Working Through Edits to a Nanobody Against an ArsR/SmtB Family Transcription Factor

Target, the ArsR/SmtB family transcription factor from Neorhizobium galegae: MTREFTFNAEKALARLELMSHPARYQVLEMVSGRELDVKTLVAAVGLKQSALSQHLKKLRDAGLVETRRDRQTIFYSCRDEAVGKILKTLSSLRSLRRIRS
Starting nanobody design, numbered straight along the chain: DVQLVESGGGLVQPGGSLRLSCAASGRSLSDATVGWFRQAPGKAREFVVAIRDDGSTYDAVSLEGRFTISRDNAKNTVYLQINSLRPEDTAVYYCASYYGIGGLRPNVPGIYDYWGQGTLVTVSS

This is the structural model for those sequences.
Amino acid sequence: MTREFTFNAEKALARLELMSHPARYQVLEMVSGRELDVKTLVAAVGLKQSALSQHLKKLRDAGLVETRRDRQTIFYSCRDEAVGKILKTLSSLRSLRRIRS
Amino acid sequence: DVQLVESGGGLVQPGGSLRLSCAASGRSLSDATVGWFRQAPGKAREFVVAIRDDGSTYDAVSLEGRFTISRDNAKNTVYLQINSLRPEDTAVYYCASYYGIGGLRPNVPGIYDYWGQGTLVTVSS
């Protein structure tokens, strides 16, 4: 039991470490549960395409995003269930802060 | 299960004013970035203005400040005040909402999770 909790925590923390960078978090918010092209990602994140491509590579290498080519367009998506749950949980924390104020 | 319903559209004279409403059900807008977009016949949908959950606003520069957004969290409603109406403002106006903490640029339609059906504003020539 303790080894499984430690192992699972390490995988969770590694995922959180990748998600902690603002640009990677923004990408994951956009593509969790949907598919968007690189042009839309660049526009919404507001980085130069070369800088965003470095973050996209880190996400691809970690298996958090997948790509699909349709003619001249490359689409990104994230189907990682843990990422989806983390995003939903963090978004819901705004409601908790308002209740306390 | 989140639904957005725009209202307040209609026929107005040039120079007039109009207030559009975007009422939400299923989830509070207090956590949302809410954006207004519009689409004139035969044209691409364009960004008008947005309000973030912290109350900060983003305007399309080309609209010269004639469009003001506000939020009433008690009514779960966002308003678009349109002043000095011009025939070029004739369009279907859509509200949209996005529930995220990442600080995405709100003028990008692809970030929005929920869209209303739209309300038609016609400015007579």

Both the structures and the outcomes below are computed: a structure prediction model's own interface score, not a laboratory assay, decides how each variant is labelled.

Report the expected binding outcome of Gly102→Leu relative to the best design so far, which is the starting design. Gly102 sits in the binder's CDR3 and makes backbone hydrogen bonds to the target's Gln26 and Glu29.

Prediction: Likely comparable to the reference, so the starting design stays. Leu102 packs against target Pro22, Tyr25 and Gln26 in place of the backbone bonds, and the neighbouring Tyr99 loses its backbone bond to Ser91. The new nonpolar contact probably offsets what is lost.

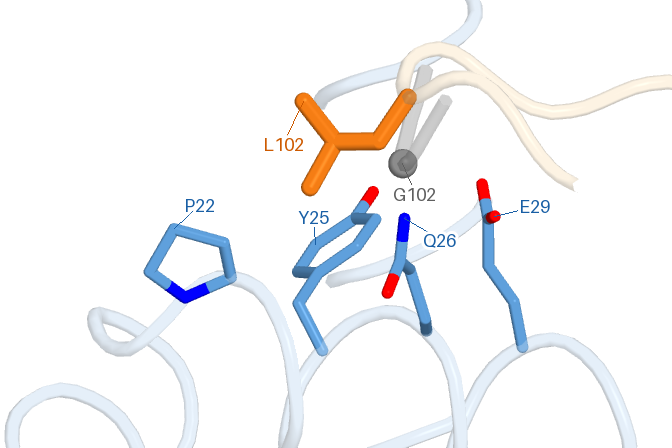
Close-up of Gly102→Leu, with the old side chain in gray, the new one in orange and target residues Pro22, Tyr25, Gln26 and Glu29 in blue. Each close-up shows one of several predicted models, with close polar atoms joined by dashes; the description keeps to bonds found in a majority of the models.

Is the Ile111→Thr variant worth pursuing for binding? Ile111, late in CDR3, packs against the target's Met30.

Prediction: No, it is expected to bind far worse, and the edit is dropped. The model no longer settles on a confident placement. Threonine is smaller and more polar than isoleucine, so it is likely a weaker partner for the nonpolar Met30.

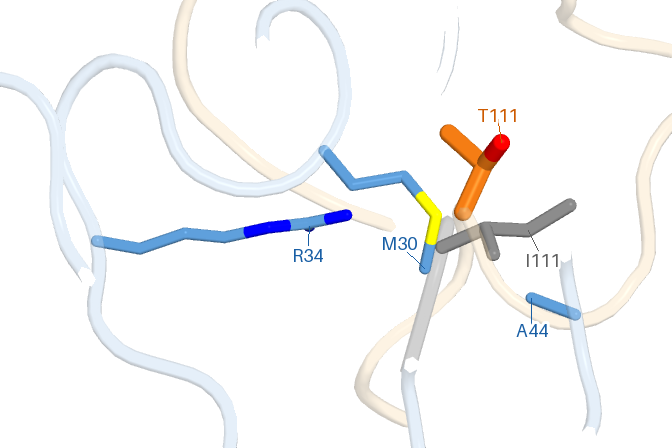
Close-up of Ile111→Thr, with target residues Met30, Arg34 and Ala44.

Would the Arg27→Leu variant be preferred over the best design so far for engaging the target? Arg27 is in CDR1 and hydrogen-bonds to the target's Ser91.

Prediction: No, the reference is predicted to bind much better, and it is kept. No reliable pose emerges for the variant. Leucine's side chain cannot hydrogen-bond, so the link to Ser91 cannot be replaced in kind, which may be part of the cause.

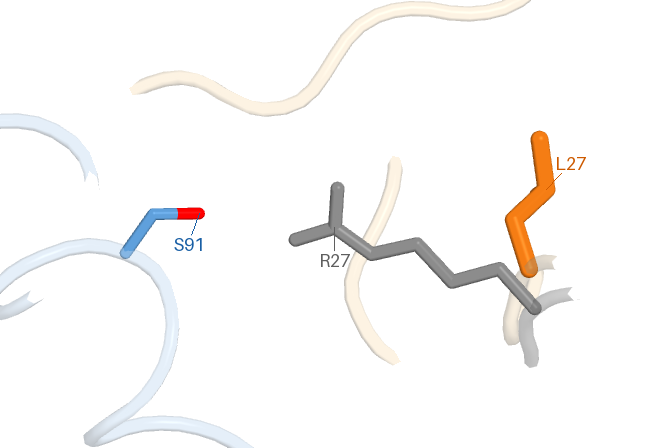
Close-up of Arg27→Leu, laid onto the earlier design's pose, with target residue Ser91.

Report the expected binding outcome of Ser28→Thr relative to the best design so far. Ser28, also in CDR1, has no steady contact with the target.

Prediction: Likely strongly impaired relative to the reference, which remains the starting design. The predicted complex loses its confident arrangement. The contacts do not explain why so small a change, at a residue that does not touch the target, should cost so much.

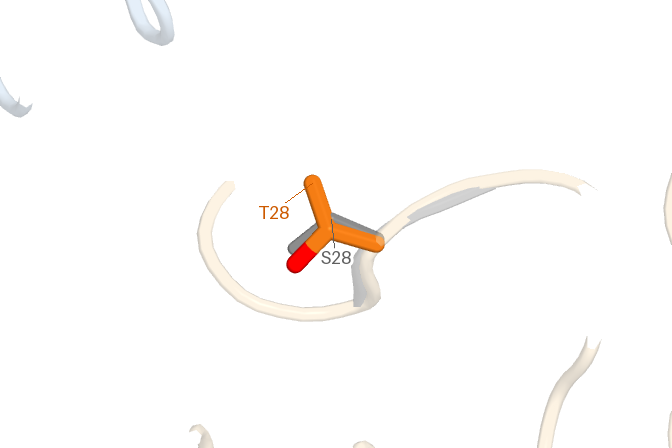
Close-up of Ser28→Thr, laid onto the earlier design's pose, with no target residue close enough to be drawn.

Is the Gly110→Leu variant worth pursuing for binding? Gly110 lies in CDR3 and makes only slight contact with the target's Arg34, Leu36 and Thr40.

Prediction: No, it is expected to bind far worse, and the edit is not carried forward. The model finds no dependable placement. Glycine has no side chain, so leucine adds bulk close to the target, and crowding is a plausible reason.

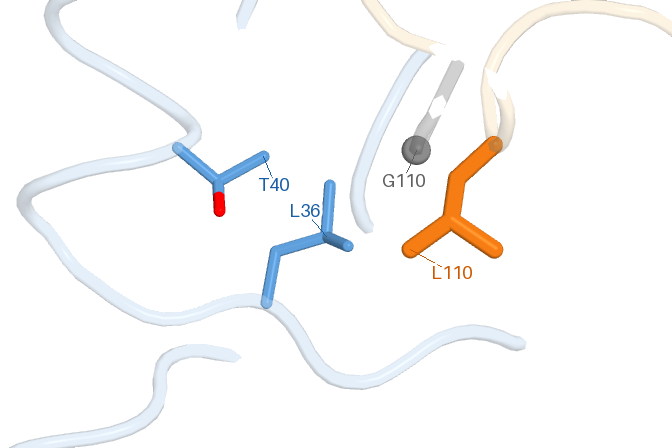
Close-up of Gly110→Leu, with target residues Leu36 and Thr40.

Would the Tyr98→Arg variant be preferred over the best design so far for engaging the target? Tyr98, near the start of CDR3, only grazes the target's Glu29.

Prediction: No, the reference is predicted to bind far better, and it stays in place. The variant has no trustworthy pose. Arginine and Glu29 carry opposite charges, so a simple charge argument would point the other way; the contacts leave this result unexplained.

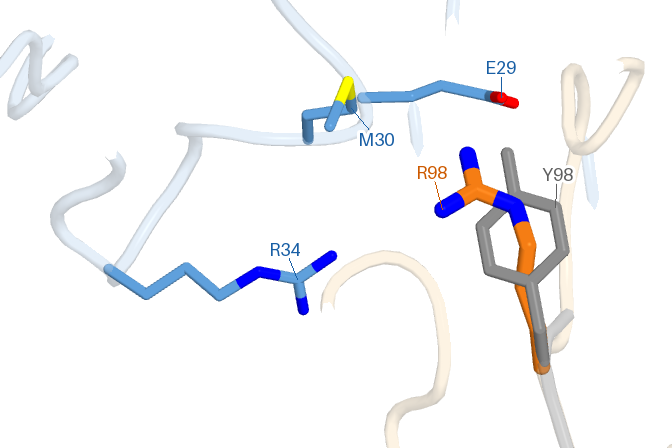
Close-up of Tyr98→Arg, laid onto the earlier design's pose, with target residues Glu29, Met30 and Arg34.

Report the expected binding outcome of Ser30→Trp relative to the best design so far. Ser30 is in CDR1, where its backbone hydrogen-bonds to the target's Arg98.

Prediction: Likely comparable to the reference, so the starting design still stands. Trp30 packs against Arg94 and Arg98 instead of making the backbone bond. The large aromatic surface probably gains about as much as the lost bond gave.

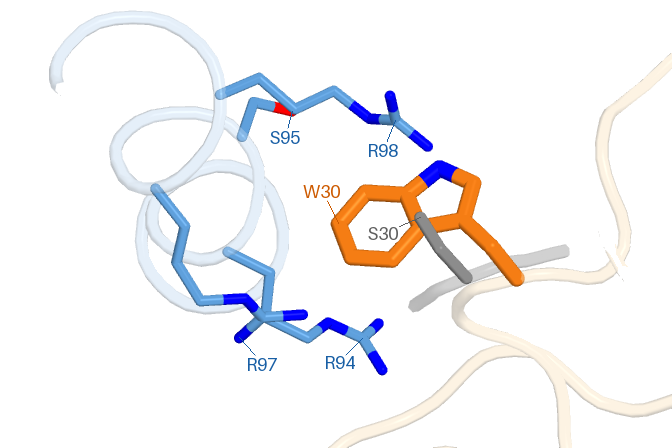
Close-up of Ser30→Trp, with target residues Arg94, Ser95, Arg97 and Arg98.

Is the Arg105→Glu variant worth pursuing for binding? In the middle of CDR3, Arg105 shares a backbone-to-backbone hydrogen bond with the target's Ala44 and packs against Ala44 and Gly46.

Prediction: No, it is expected to bind far worse, and Arg105 is retained. The model reaches no confident pose. Glutamate places a negative charge beside small, uncharged residues that offer it no opposite charge, which may be unfavorable.

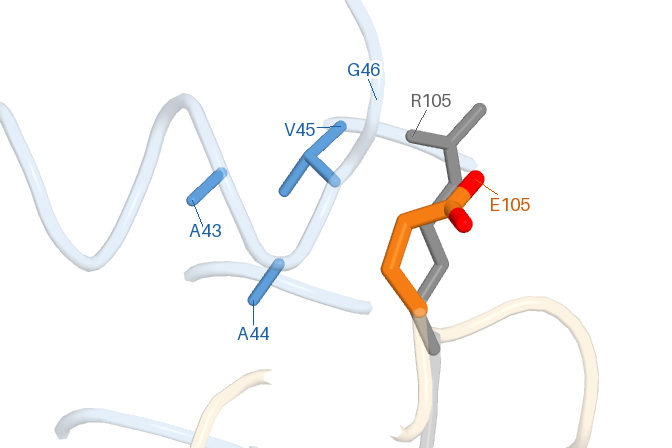
Close-up of Arg105→Glu, with target residues Ala43, Ala44, Val45 and Gly46.

Would the Gly100→Val variant be preferred over the best design so far for engaging the target? Gly100, in CDR3, lightly touches the target's Glu29 and Arg94.

Prediction: No, the reference is predicted to bind better, and glycine is kept. Val100 packs against Glu29 and gains a backbone hydrogen bond to Arg94, but Tyr99 loses its backbone bond to Ser91 and Leu104 its packing on Ala44. Valine's nonpolar side chain is also a poor match for a charged glutamate, so the gains probably do not cover the losses.

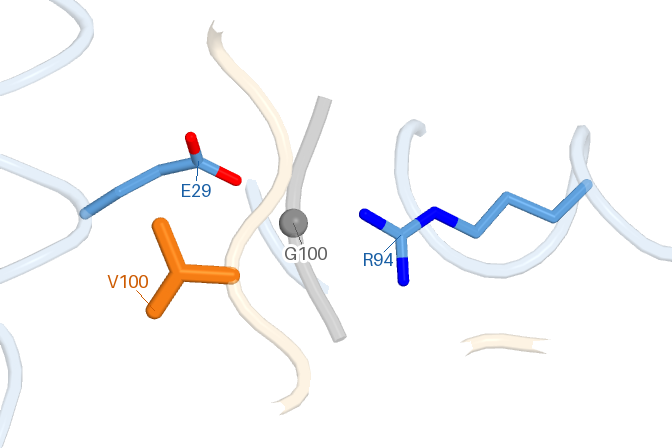
Close-up of Gly100→Val, with target residues Glu29 and Arg94.

Report the expected binding outcome of Val108→Tyr relative to the best design so far. Val108 is in CDR3 and packs against the target's Ala43 and Ala44.

Prediction: Likely strongly impaired relative to the reference, which is unchanged. The binding pose is no longer confidently predicted. Tyrosine is much larger than valine, and may be too big for the space beside the two alanines.

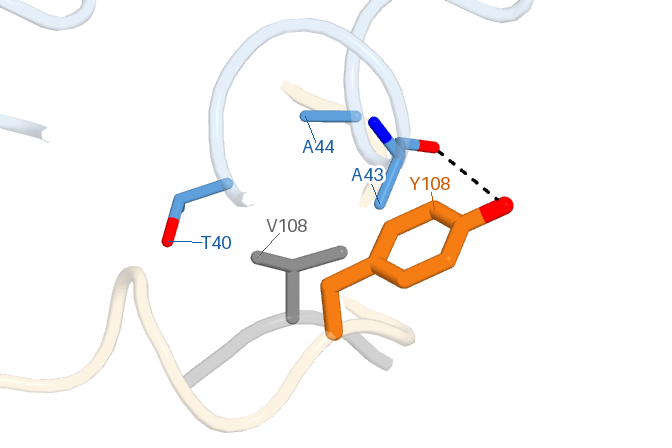
Close-up of Val108→Tyr, with target residues Thr40, Ala43 and Ala44.

Is the Arg105→Asn variant worth pursuing for binding? Arg105 still has its backbone-to-backbone bond with the target's Ala44 and its packing on Ala44 and Gly46.

Prediction: Yes, it is expected to bind better, and it becomes the best design so far. Asn105 keeps the backbone pairing and the packing on Ala44, gives up Gly46, and adds a side-chain hydrogen bond to the backbone of Ala43. Tyr98 now packs on Glu29 as well. A short, neutral, polar side chain seems to suit this spot better than either charged one.

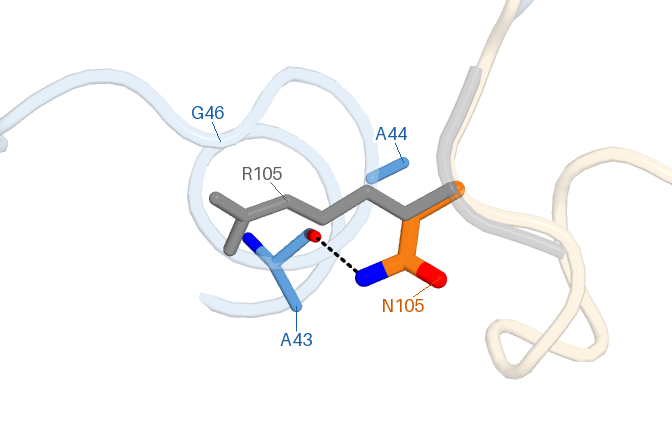
Close-up of Arg105→Asn, with target residues Ala43, Ala44 and Gly46.

Would the Tyr112→Phe variant be preferred over the best design so far, now carrying Asn105, for engaging the target? Tyr112, at the end of CDR3, makes a backbone hydrogen bond to the target's Arg34.

Prediction: No; neither is predicted to bind better, and Tyr112 stays. Phe112 keeps the backbone bond, while Ile101 loses its packing on Arg94. The edit removes only a hydroxyl group, which apparently matters little here.

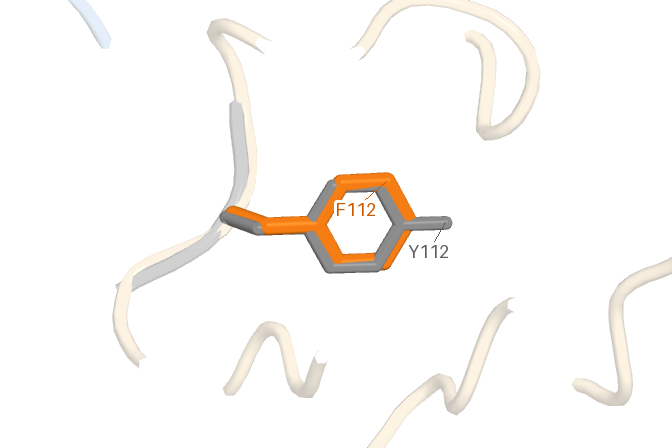
Close-up of Tyr112→Phe, with no target residue close enough to be drawn.

Report the expected binding outcome of Ile111→Phe relative to the best design so far. Here Ile111 makes a backbone hydrogen bond to the target's Arg34.

Prediction: Likely strongly impaired relative to the reference, so isoleucine remains. The model offers no confident pose. Phenylalanine is nonpolar too, so polarity is not the issue; its larger ring may simply not fit.

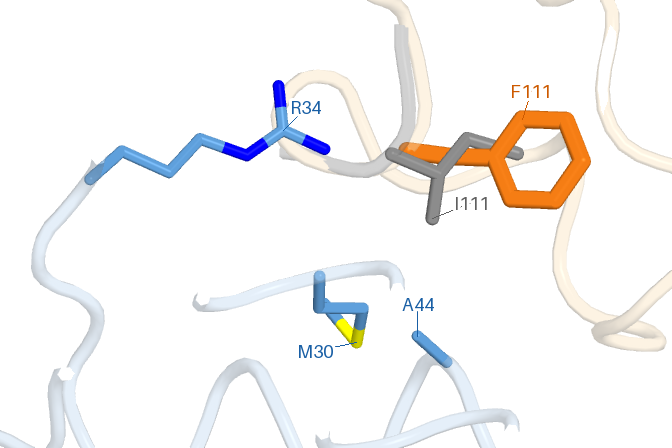
Close-up of Ile111→Phe, laid onto the earlier design's pose, with target residues Met30, Arg34 and Ala44.

Is the Tyr98→Gln variant worth pursuing for binding? With Asn105 in place, Tyr98 both hydrogen-bonds to and packs against the target's Glu29.

Prediction: No, it is expected to bind far worse, and the edit is set aside. Again the pose is not reliable. Glutamine can still hydrogen-bond but has no aromatic ring, and arginine lacked one too, so the ring may be what this position needs.

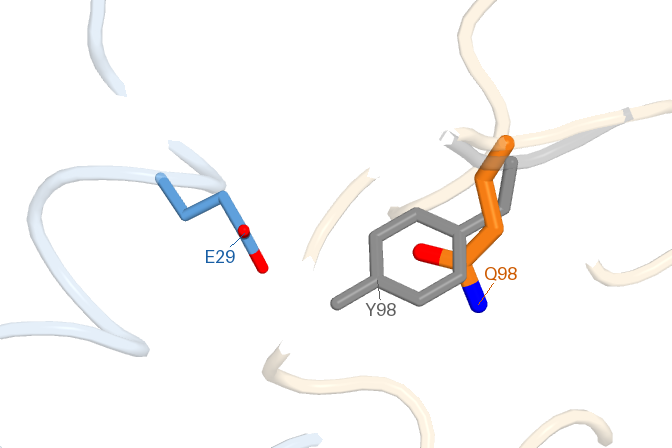
Close-up of Tyr98→Gln, laid onto the earlier design's pose, with target residue Glu29.

Would the Gly100→Tyr variant be preferred over the best design so far for engaging the target? Gly100 now makes a backbone hydrogen bond to the target's Arg94.

Prediction: Yes, it is predicted to bind better, and it becomes the best design so far, with Tyr100 alongside Asn105. Tyr100 packs on Glu29 and Met30 and hydrogen-bonds to Arg34, and Ile111 gains packing on Ala44. In exchange, Tyr98 loses its contacts with Glu29, and Tyr99 its backbone bond to Ser91. A side chain both aromatic and polar probably suits this mixed surface.

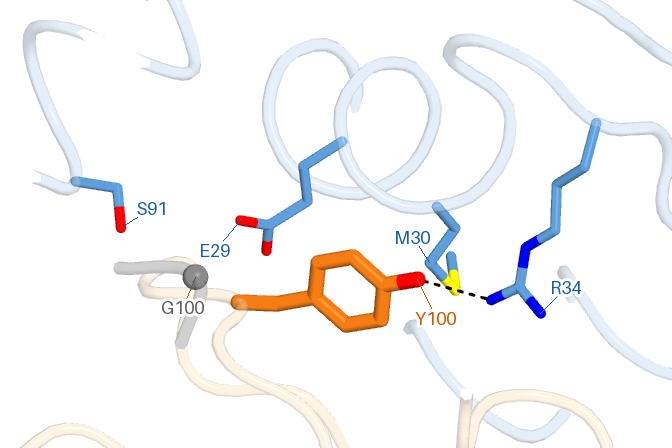
Close-up of Gly100→Tyr, with target residues Glu29, Met30, Arg34 and Ser91.

Report the expected binding outcome of Tyr100→Ile relative to the best design so far. Tyr100 packs on the target's Glu29 and Met30 and hydrogen-bonds to Arg34.

Prediction: Likely strongly impaired relative to the reference, so Tyr100 is kept. Ile100 still packs on Glu29 and Met30, but its side chain cannot hydrogen-bond to Arg34. Gly110 gains a backbone bond to Arg34, while Ile101 loses Ser91 and Ile111 loses Ala44. The missing polar group is a likely contributor.

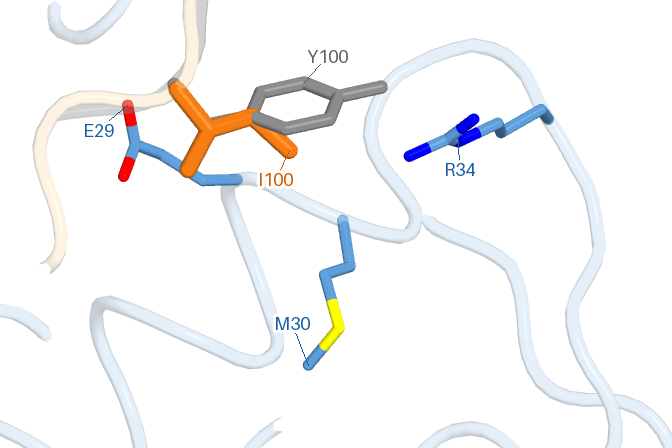
Close-up of Tyr100→Ile, with target residues Glu29, Met30 and Arg34.

Is the Ile101→Pro variant worth pursuing for binding? Ile101, in CDR3, packs on the target's Tyr25, Leu90, Ser91 and Arg94 and makes a backbone hydrogen bond to Glu29.

Prediction: No, it is expected to bind worse, and Ile101 stays. Pro101 packs only on Glu29, and Gly102 loses its backbone bonds to Gln26 and Glu29. Leu104 gains Val45 and Gly110 a backbone bond to Arg34, but proline's smaller nonpolar surface probably cannot replace isoleucine's broad packing.

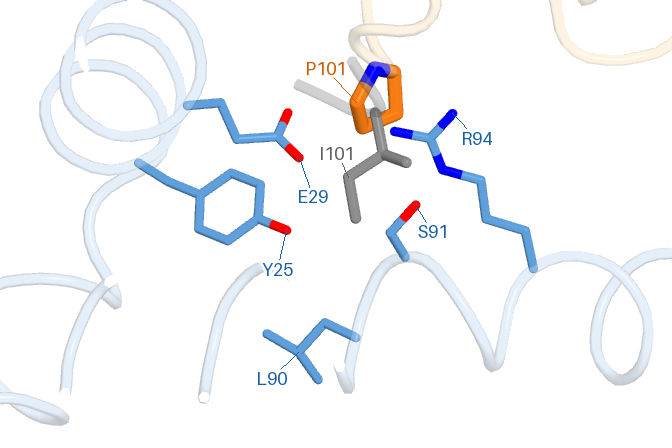
Close-up of Ile101→Pro, with target residues Tyr25, Glu29, Leu90, Ser91 and Arg94.

The overall best design carries Arg105→Asn + Gly100→Tyr and is predicted to bind far better than the starting design: DVQLVESGGGLVQPGGSLRLSCAASGRSLSDATVGWFRQAPGKAREFVVAIRDDGSTYDAVSLEGRFTISRDNAKNTVYLQINSLRPEDTAVYYCASYYYIGGLNPNVPGIYDYWGQGTLVTVSS

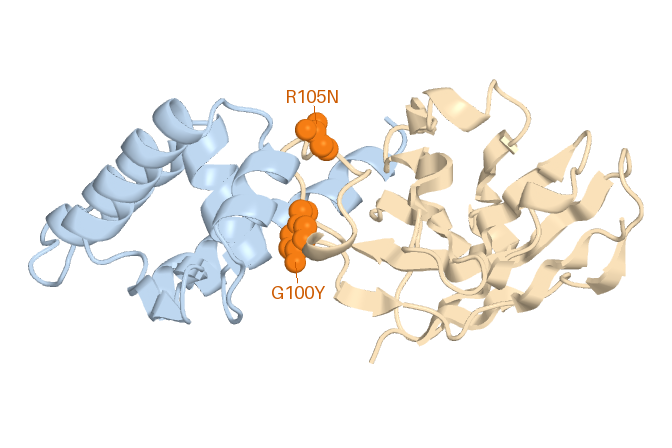
The whole final complex, with the target in pale blue, the binder in pale orange and the side chains that differ from the start as orange spheres.

What does this target want from a binder? The predictions favor a CDR3 that carries most of the interface. Position 101 needs a broad nonpolar side chain against Tyr25 and Leu90; proline is disfavored. Position 100 favors tyrosine, which reaches Glu29, Met30 and Arg34, over glycine or the aliphatic valine and isoleucine. Position 105 favors short, neutral asparagine beside Ala43 and Ala44, and glutamate should be avoided. Positions 108 and 111 favor the mid-sized nonpolar valine and isoleucine already there: tyrosine at 108, and threonine or phenylalanine at 111, are all disfavored. Gly110 is best left without a side chain, as far as one leucine trial can show.

Around the target's Arg94, Arg97 and Arg98, the binder's Asp31 and Asp53 form salt bridges in the final model, and Asp113 does the same with Arg34. Opposite charge makes these acids sensible to keep, though none was varied. In CDR1, Arg27 and Ser28 are also safer unchanged, although the reason at Ser28 is unclear. Tyr98 tolerates neither arginine nor glutamine, yet the final design does without its contacts to Glu29, so its role may lie elsewhere. Leucine at 102, tryptophan at 30 and phenylalanine at 112 are predicted to be neutral, leaving those positions some freedom.